Designing a nanobody against the ribosomal silencing factor RsfS

The target is RsfS from Bacillota, with the sequence: MDQLTRVVIDAIEDKKGTDIRVYDMKTLSPFMDTMIVCSTQNLRQNNAVVQSIKDKLKEEGLECDMRVEGRQDSKWILVDLKDVVVNVFVQDERDFYGLDKLYRDVFIDRTEEADSTGEEPGA

The binder is a nanobody (VHH), and its starting sequence is: QVQLVETGGGLVQAGGSLRLSCAASGNIPSILFMGWFRQAPGKQRELVAAILGERIPIYADSVKGRFTISRDNTKGSVYLQMNSLKPEDTAVYYCAADATTRSGSDKPYWGRGTQVTVSS

A model of the two together, with the target as the first chain:
């Protein structure tokens, strides 16, 4: 998992975003390498997550073009970092759009590396 | 007040093509999501294809390589080119848009739907 993705995940966790899922989009989309989907409790938390991402990217020296799309009263915000696209949902809106179901086959298991040996579940 | 109007549905033989169009009846402000869902009888509505933000197309796995979504940014319209159609693509296709508003609504705008029927 590359540094940009790790910084974004940390930023989401800092604002208590939950159910963070990461998808390898390289074989499916020419427009992004990685899609991240996460949940929050409300519109204020959505906005806090977006600001946390911006702040952490500056702290880590990973400044890049960042485009934020979303309504002030929308339960969904999209953060476009070019190679990484982040979808921040208020919790109950996430299932309606179904991105997790669409992309389950390219889901990246991000359990700790020592715990995520590739042969353990298949044995 | 704002309405999405779908056109282009109909009956087509398997292997054929259709092009769906969706136009807004008003001026939709900034659009986060605009795209297509479908619902077959007895099934849940499912996402087919959409443009995320201004430029990022996404597709259901079942339609990748056969369907192409595009957007006319000057008109706020979205188009779904459906090629190599199969009987399992038979459904009512709904346009949906999730746009920036000041109203506090938590629902996207929906069209009335257009029927697509693919005969074998």
């Amino acid at each position: 998992m590359d540094q940009l993705t790790r910084v974004v995940i940390d930023a989401i966790e800092d604002k208590k975003g939950t159910d963070i899922r990461v998808y390898d989009m390289k074989t499916l989309s020419p427009f992004m390498d990685t899609m991240i989907v996460c949940s929050t409790q409300n519109l204020r938390q959505n906005n806090a997550v977006v600001q946390s991402i911006k702040d952490k990217l500056k702290e880590e020296g990973l400044e890049c073009d960042m485009r934020v799309e979303g309504r002030q009263d929308s339960k969904w915000i999209l953060v476009d970092l070019k190679d990484v696209v982040v979808n921040v949902f208020v919790q109950d809106e996430r299932d309606f759009y179904g991105l997790d179901k669409l992309y389950r086959d390219v889901f990246i298991d991000r359990t700790e590396e020592a715990d995520s040996t590739g042969e353990e579940p298949g044995a | 007040q704002v309405q999405l109007v779908e056109t282009g549905g109909g009956l087509v033989q398997a292997g054929g093509s259709l092009r769906l169009s969706c136009a807004a009846s008003g001026n939709i402000p900034s659009i986060l999501f605009m795209g297509w869902f479908r619902q077959a009888p007895g099934k849940q509505r499912e996402l087919v294809a959409a443009i995320l933000g201004e430029r990022i197309p996404i597709y259901a796995d079942s339609v990748k390589g056969r369907f192409t979504i595009s957007r006319d940014n000057t008109k706020g319209s979205v188009y779904l080119q459906m090629n190599s159609l199969k009987p399992e693509d038979t459904a009512v296709y709904y346009c949906a848009a999730d746009a920036t508003t000041r109203s506090g609504s938590d629902k996207p705008y929906w069209g009335r739907g257009t029927q697509v029927t693919v005969s074998s």

Residues are numbered sequentially along each chain, not by an antibody convention. The site on the target spans strands bearing Arg67, Glu69, Trp76, Leu78, Asp80 and Val85, helical residues including Phe96, Tyr97, Leu102 and Tyr103, and loops containing Phe31, Met32, Gly70 to Lys75, and Lys82.

All structures and outcomes here come from computed assessments of the interface, not from experiment. Each trial makes one edit to the binder's parent sequence, meaning the best design so far, and only an edit that improves on it is carried forward.

Trial 1. The edit is tyrosine in place of Pro57, in CDR2. The starting design has no reliable placement on the target, so the proline's contacts are unknown. The edit is favored by the calculation and enters the parent sequence. Tyr57 rests against target Phe31, which suggests that pairing the aromatic rings helps seat the loop, although relief of proline's backbone constraint may also contribute.

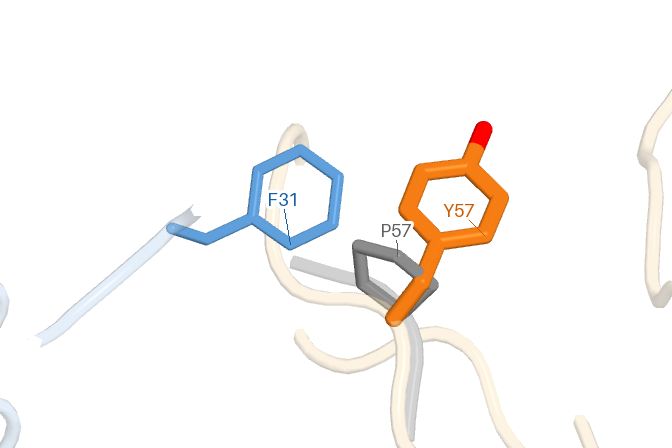
Tyrosine in place of Pro57 beside target Phe31, with the old side chain gray, the new one orange and the target blue. The close-ups each come from a single predicted structure, whose polar contacts are dashed; the discussion ignores those that don't recur across predictions.

Trial 2. Serine goes in place of Asp106, a CDR3 residue that lies against target Lys75 and forms a salt bridge with it. The variant is about equal by the score, and Asp106 stays. Ser106 only grazes target Lys75 and Glu93, and binder Arg45 loses its hydrogen bond to the backbone of target Phe96. The salt bridge apparently adds little, as is common when water competes for the charges.

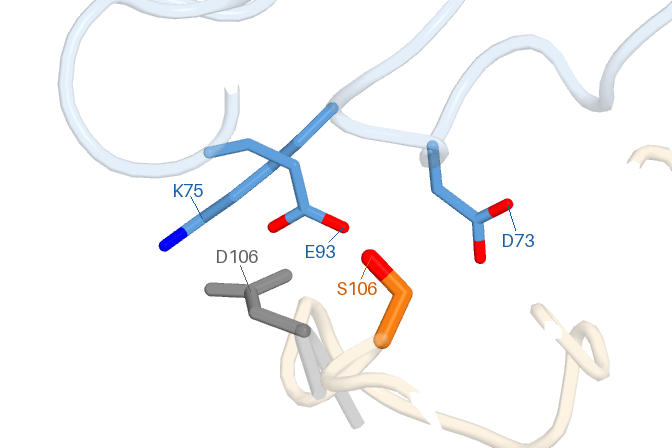
Serine in place of Asp106, with target Asp73, Lys75 and Glu93.

Trial 3. Tyrosine is tried in place of Arg55 in CDR2. The arginine forms a salt bridge with target Asp80 and hydrogen bonds to the target backbone at Phe31 and Lys82. This edit is predicted to destabilize the complex greatly. The binder can no longer be placed with confidence, probably because a neutral phenol supplies neither the charge nor the spread of hydrogen bond donors that arginine offers.

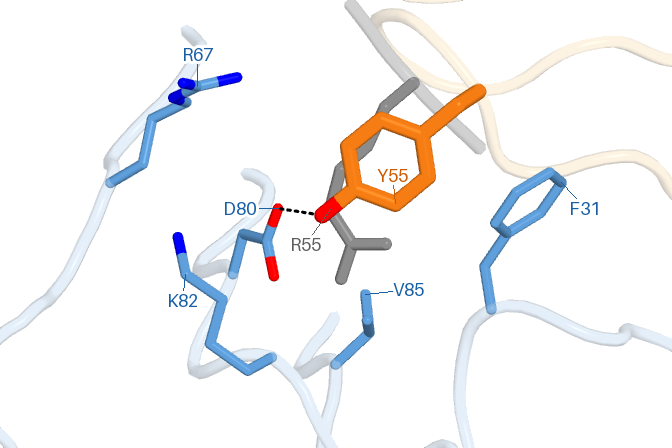
Tyrosine in place of Arg55, with target Phe31, Asp80 and Lys82 among the residues shown.

Trial 4. The edit is valine in place of Ile58, a CDR2 residue in contact with target Tyr103. The variant underperforms in silico. Val58 merely brushes target Met32, and binder Leu32, Arg45 and Asp106 lose contacts with target Leu78, Phe96 and Lys75, respectively. Removing one carbon may shift how the whole binder sits.

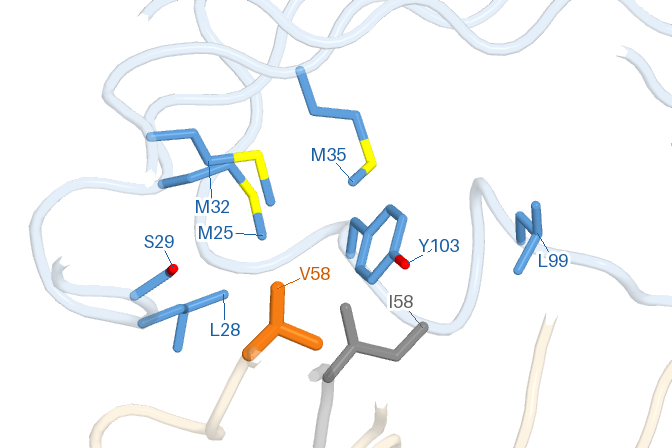
Valine in place of Ile58, with target residues including Met32, Met35, Leu99 and Tyr103.

Trial 5. Leucine goes in place of Phe33, whose ring extends from CDR1 to meet target Trp76 and Tyr97. The result is expected to be a much weaker binder. No dependable arrangement of the complex emerges. Leucine is still hydrophobic, so these target rings seem to need the particular size and flat shape of phenylalanine.

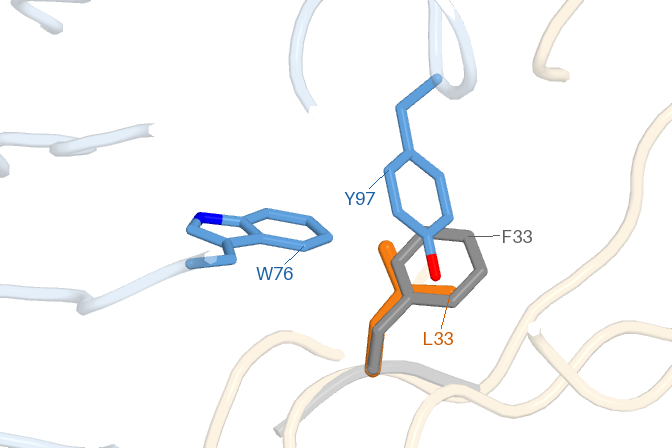
Leucine in place of Phe33, with target Trp76 and Tyr97.

Trial 6. Tyrosine is put in place of Glu54 in CDR2. The glutamate forms a salt bridge with target Arg67 and a backbone hydrogen bond to target Glu69, whose negative charge lies close to its own. The edit is strongly favored by the calculation and joins the parent sequence. Tyr54 keeps the backbone bond, lies along target Arg67 and hydrogen bonds to target Lys82, while binder Thr100 loses contact with target Arg71. Relief of the repulsion from Glu69 probably outweighs the lost salt bridge.

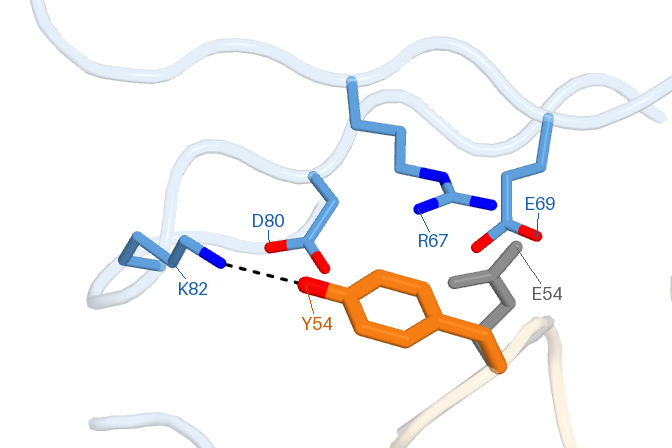
Tyrosine in place of Glu54, with target Arg67, Glu69, Asp80 and Lys82.

Trial 7. The edit is tyrosine in place of Leu32, a CDR1 residue nestled against target Glu69, Trp76 and Leu78. The variant is far inferior by the score. Of those partners, Tyr32 retains only Glu69. Binder Asp98 gains a hydrogen bond to target Tyr97, but binder Leu52, Ile56 and Lys64 lose contacts with target Leu78, Met32 and Leu28, respectively. The ring is probably too bulky and pushes CDR2 away from the surface.

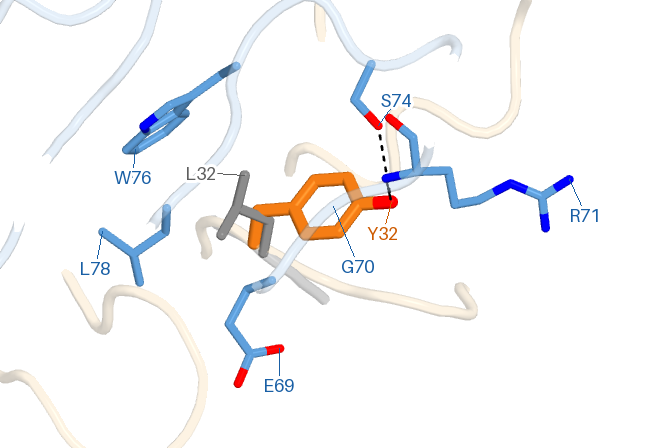
Tyrosine in place of Leu32, with target residues including Glu69, Trp76 and Leu78.

Trial 8. Tryptophan goes in place of Tyr54, which touches target Arg67 and makes hydrogen bonds to target Lys82 and, through the backbone, Glu69. The calculation strongly disfavors the edit. Trp54 preserves the Arg67 and Glu69 contacts but not the bond to Lys82, and binder Ile56 parts from target Met32. The larger ring system may disturb the fit of neighboring CDR2 residues.

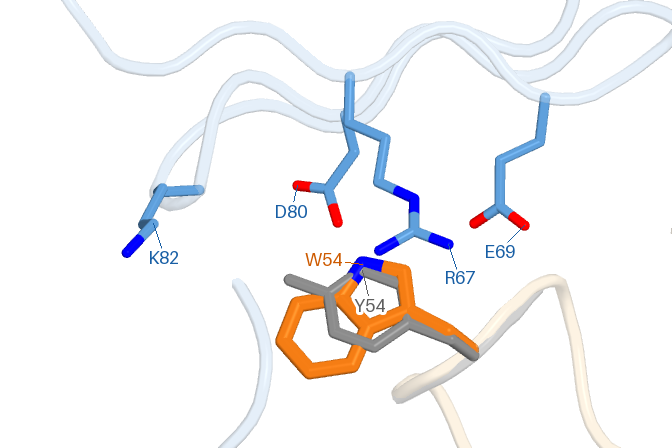
Tryptophan in place of Tyr54, with target Arg67, Glu69, Asp80 and Lys82.

Trial 9. Leucine is tried in place of Ile56, the CDR2 residue that sits against target Met32 and Val85. A large destabilization of the complex is predicted. The binder's position becomes uncertain, so no new contacts can be assigned. Because the two side chains are isomers, the likely cause is shape: isoleucine branches next to the backbone, and leucine one carbon farther out.

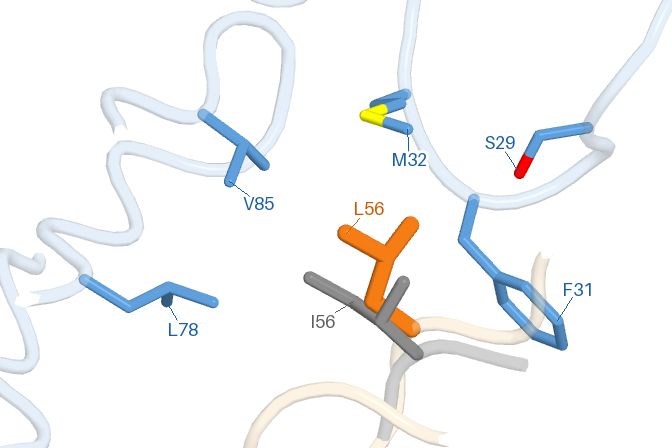
Leucine in place of Ile56, with target residues including Phe31, Met32 and Val85.

Trial 10. Valine in place of Ile58 is tested on the present parent sequence, where the isoleucine only skims target Leu99, Leu102 and Tyr103. The variant is inferior by the score. Val58 actually makes closer contact with Leu102 and Tyr103, so its own contacts do not explain the result. Binder Ile56 loses its contact with target Met32, suggesting that, as in trial 4, the cost falls elsewhere in the interface.

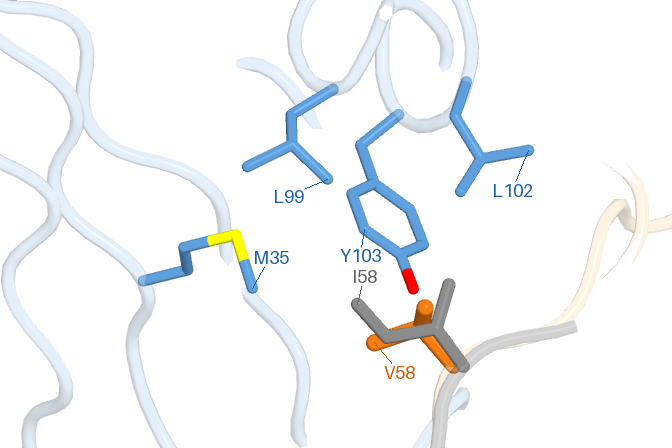
Valine in place of Ile58, with target Met35, Leu99, Leu102 and Tyr103.

Trial 11. The edit is lysine in place of Gly53, a CDR2 residue in light contact with target Glu69. The variant underperforms by a wide margin in silico. It has no reliable bound position, despite the opposite charges of lysine and glutamate. There may be no room for a long side chain, or the loop may need a backbone conformation that glycine adopts more easily.

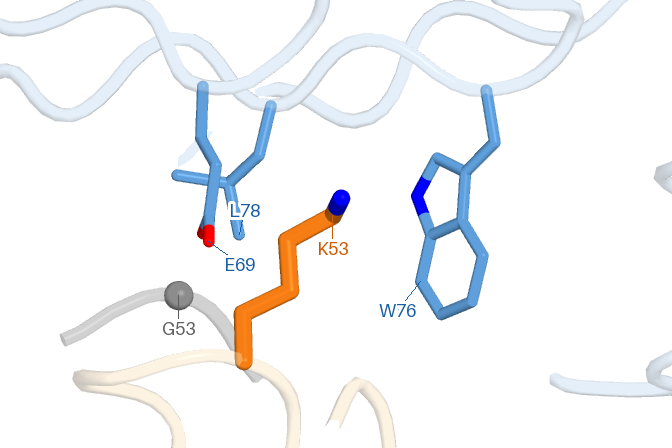
Lysine in place of Gly53, with target Glu69, Trp76 and Leu78.

Trial 12. Tryptophan goes in place of Phe33, the binder's partner for target Trp76 and Tyr97. This variant is expected to bind much more weakly. The calculation finds no convincing way to seat it on the target. Taken with trial 5, this suggests a closely fitted space in which neither hydrophobicity nor aromaticity is enough without the matching size.

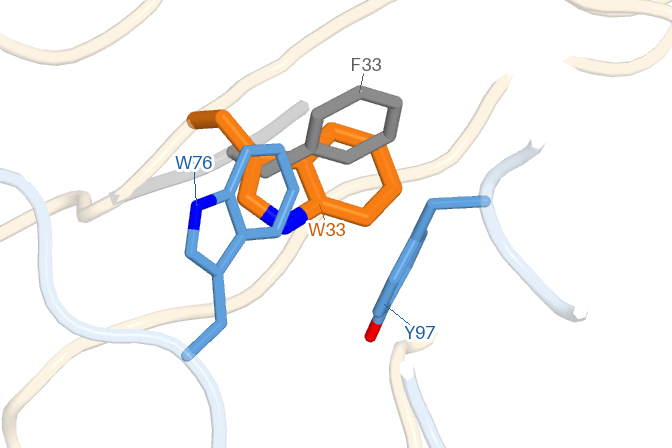
Tryptophan in place of Phe33, with target Trp76 and Tyr97.

Trial 13. Phenylalanine is put in place of Tyr54, removing the hydroxyl that bonds to target Lys82 and leaving the ring that meets target Arg67. Predicted stability is essentially unchanged, and Tyr54 stays. Phe54 keeps the Arg67 contact and the backbone bond to target Glu69, while binder Leu47 loses contact with target Leu102. The bond to Lys82 thus appears dispensable, which points to bulk as tryptophan's problem in trial 8.

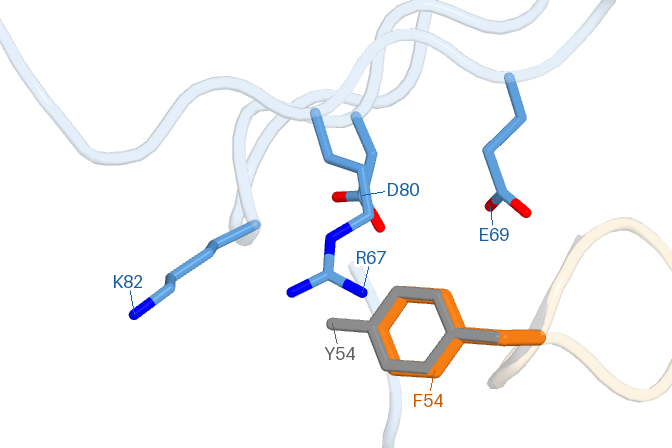
Phenylalanine in place of Tyr54, with target Arg67, Glu69, Asp80 and Lys82.

Trial 14. Histidine is tried in place of Thr101, a CDR3 residue just within reach of target Arg71 and Asp73. The edit is disfavored by the calculation. His101 makes only glancing contact with Asp73, while binder Thr100 gains contact with target Gly70. These small changes offer no clear explanation for the outcome.

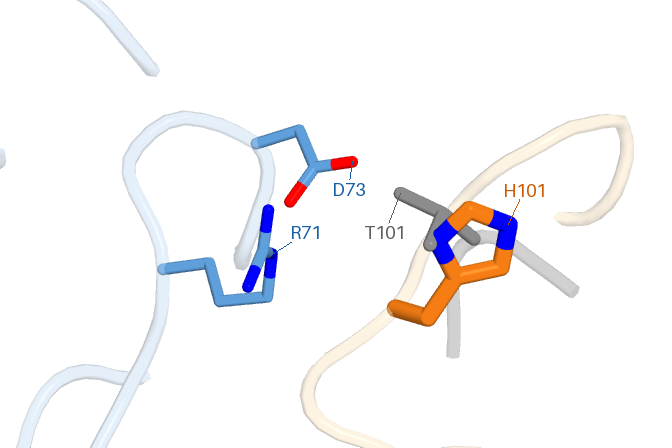
Histidine in place of Thr101, with target Arg71 and Asp73.

Trial 15. Valine goes in place of Leu32, which contacts target Glu69, Trp76 and Leu78. The edit is predicted to stabilize the complex and is carried into the parent sequence. Val32 keeps the same partners, and its neighbor Ile31 now settles against target Gly70 and Arg71. A shorter side chain probably lets CDR1 approach more closely, consistent with the penalty for tyrosine in trial 7.

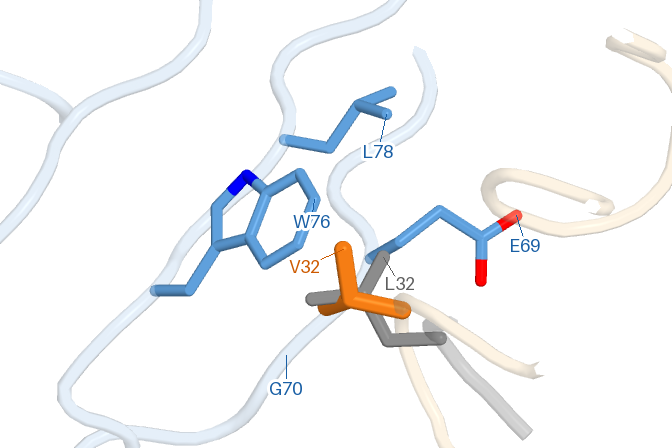
Valine in place of Leu32, with target Glu69, Gly70, Trp76 and Leu78.

Trial 16. The edit is phenylalanine in place of Arg55. The arginine pairs with target Asp80, bonds to the target backbone at Phe31 and Lys82, and lies against Lys82, close to its like charge. The variant is far inferior by the score. No trustworthy bound arrangement remains. As with tyrosine in trial 3, losing the salt bridge and hydrogen bonds probably costs much more than any relief of repulsion returns.

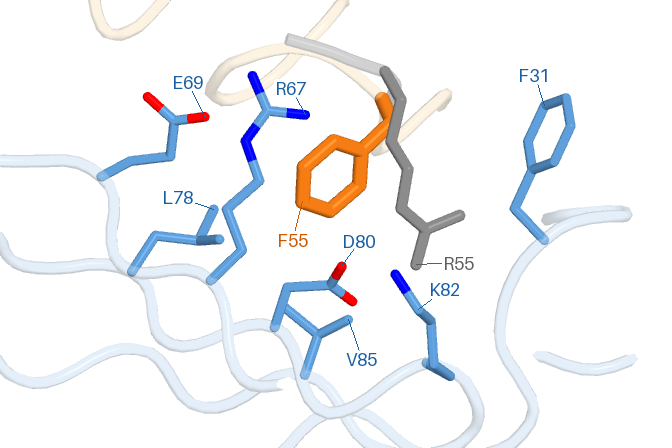
Phenylalanine in place of Arg55, with target residues including Phe31, Asp80 and Lys82.

Trial 17. Glycine is put in place of Ile56, whose side chain meets target Met32 and Val85. The calculation disfavors this edit heavily. It leaves the binder without a well-defined position on the target. Glycine removes the hydrophobic side chain and makes the loop more flexible, and either effect could be responsible.

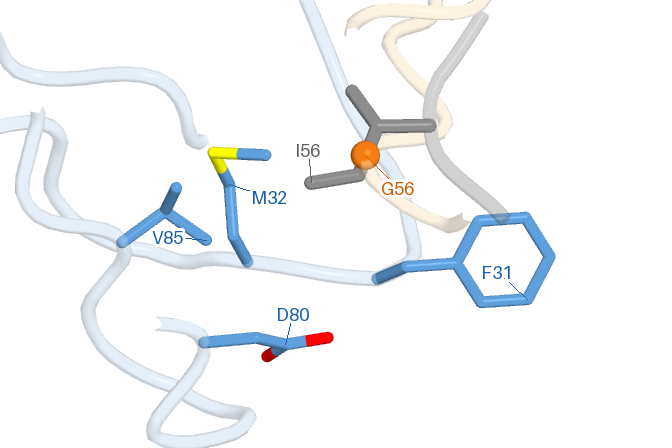
Glycine in place of Ile56, with target Phe31, Met32, Asp80 and Val85.

Trial 18. Arginine goes in place of Tyr54, which lies along target Arg67 and bonds to target Glu69 and Lys82. The variant performs about as well as the parent sequence in silico, so Tyr54 remains. Arg54 loses those contacts and brings a like charge near Arg67, but target Asp73 gains contact with binder Thr100 and a backbone-to-backbone hydrogen bond with binder Thr101, which may compensate. That tyrosine, phenylalanine and arginine all serve suggests that the gain in trial 6 comes largely from removing the negative charge.

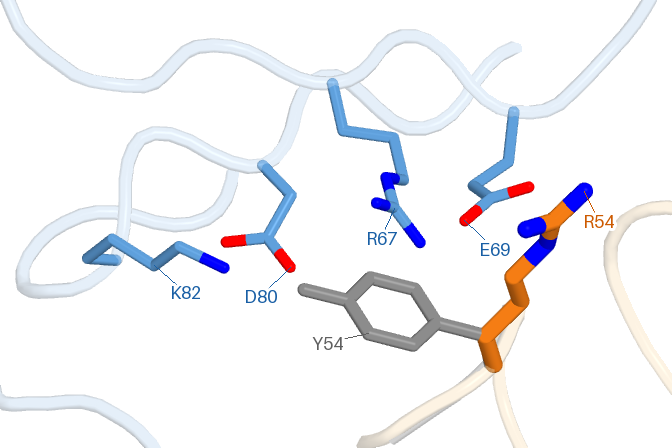
Arginine in place of Tyr54, with target Arg67, Glu69, Asp80 and Lys82.

The best design overall is that of trial 15, with valine in place of Leu32, tyrosine in place of Glu54 and tyrosine in place of Pro57. It is far superior to the starting design by the score, and its interface is predicted with confidence. Its sequence is: QVQLVETGGGLVQAGGSLRLSCAASGNIPSIVFMGWFRQAPGKQRELVAAILGYRIYIYADSVKGRFTISRDNTKGSVYLQMNSLKPEDTAVYYCAADATTRSGSDKPYWGRGTQVTVSS

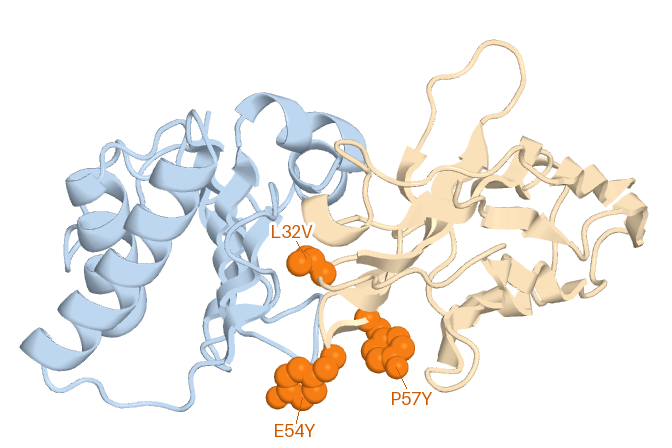
The whole final complex, with the target pale blue, the binder pale orange, and the edited side chains Val32, Tyr54 and Tyr57 as orange spheres.

The predictions favor a binder that covers the target's hydrophobic residues with closely fitted side chains from CDR1 and CDR2. In CDR1, this means a compact valine at position 32 against target Trp76 and Leu78, and phenylalanine at 33 against target Trp76 and Tyr97. In CDR2, it means isoleucine at 56 against target Met32 and Val85, tyrosine at 57 against target Phe31, and isoleucine at 58 near target Tyr103. Binder Phe37, Arg45, Ala96, Pro108 and Trp110 also gather around target Phe96 in the model, although no trial tests them.

Charge appears to matter most in CDR2. The calculation favors arginine at binder position 55, where it reaches target Asp80 and the nearby backbone, and a nonacidic residue at 54, where tyrosine, phenylalanine and arginine do about equally well. The salt bridge from binder Asp106, by contrast, seems optional.

On the binder, the predictions argue against glutamate or tryptophan at 54, aromatic rings at 32 or 55, lysine in place of Gly53 and histidine in place of Thr101. They also discourage seemingly conservative edits at Phe33, Ile56 and Ile58, where the target appears to select for shape as well as hydrophobicity.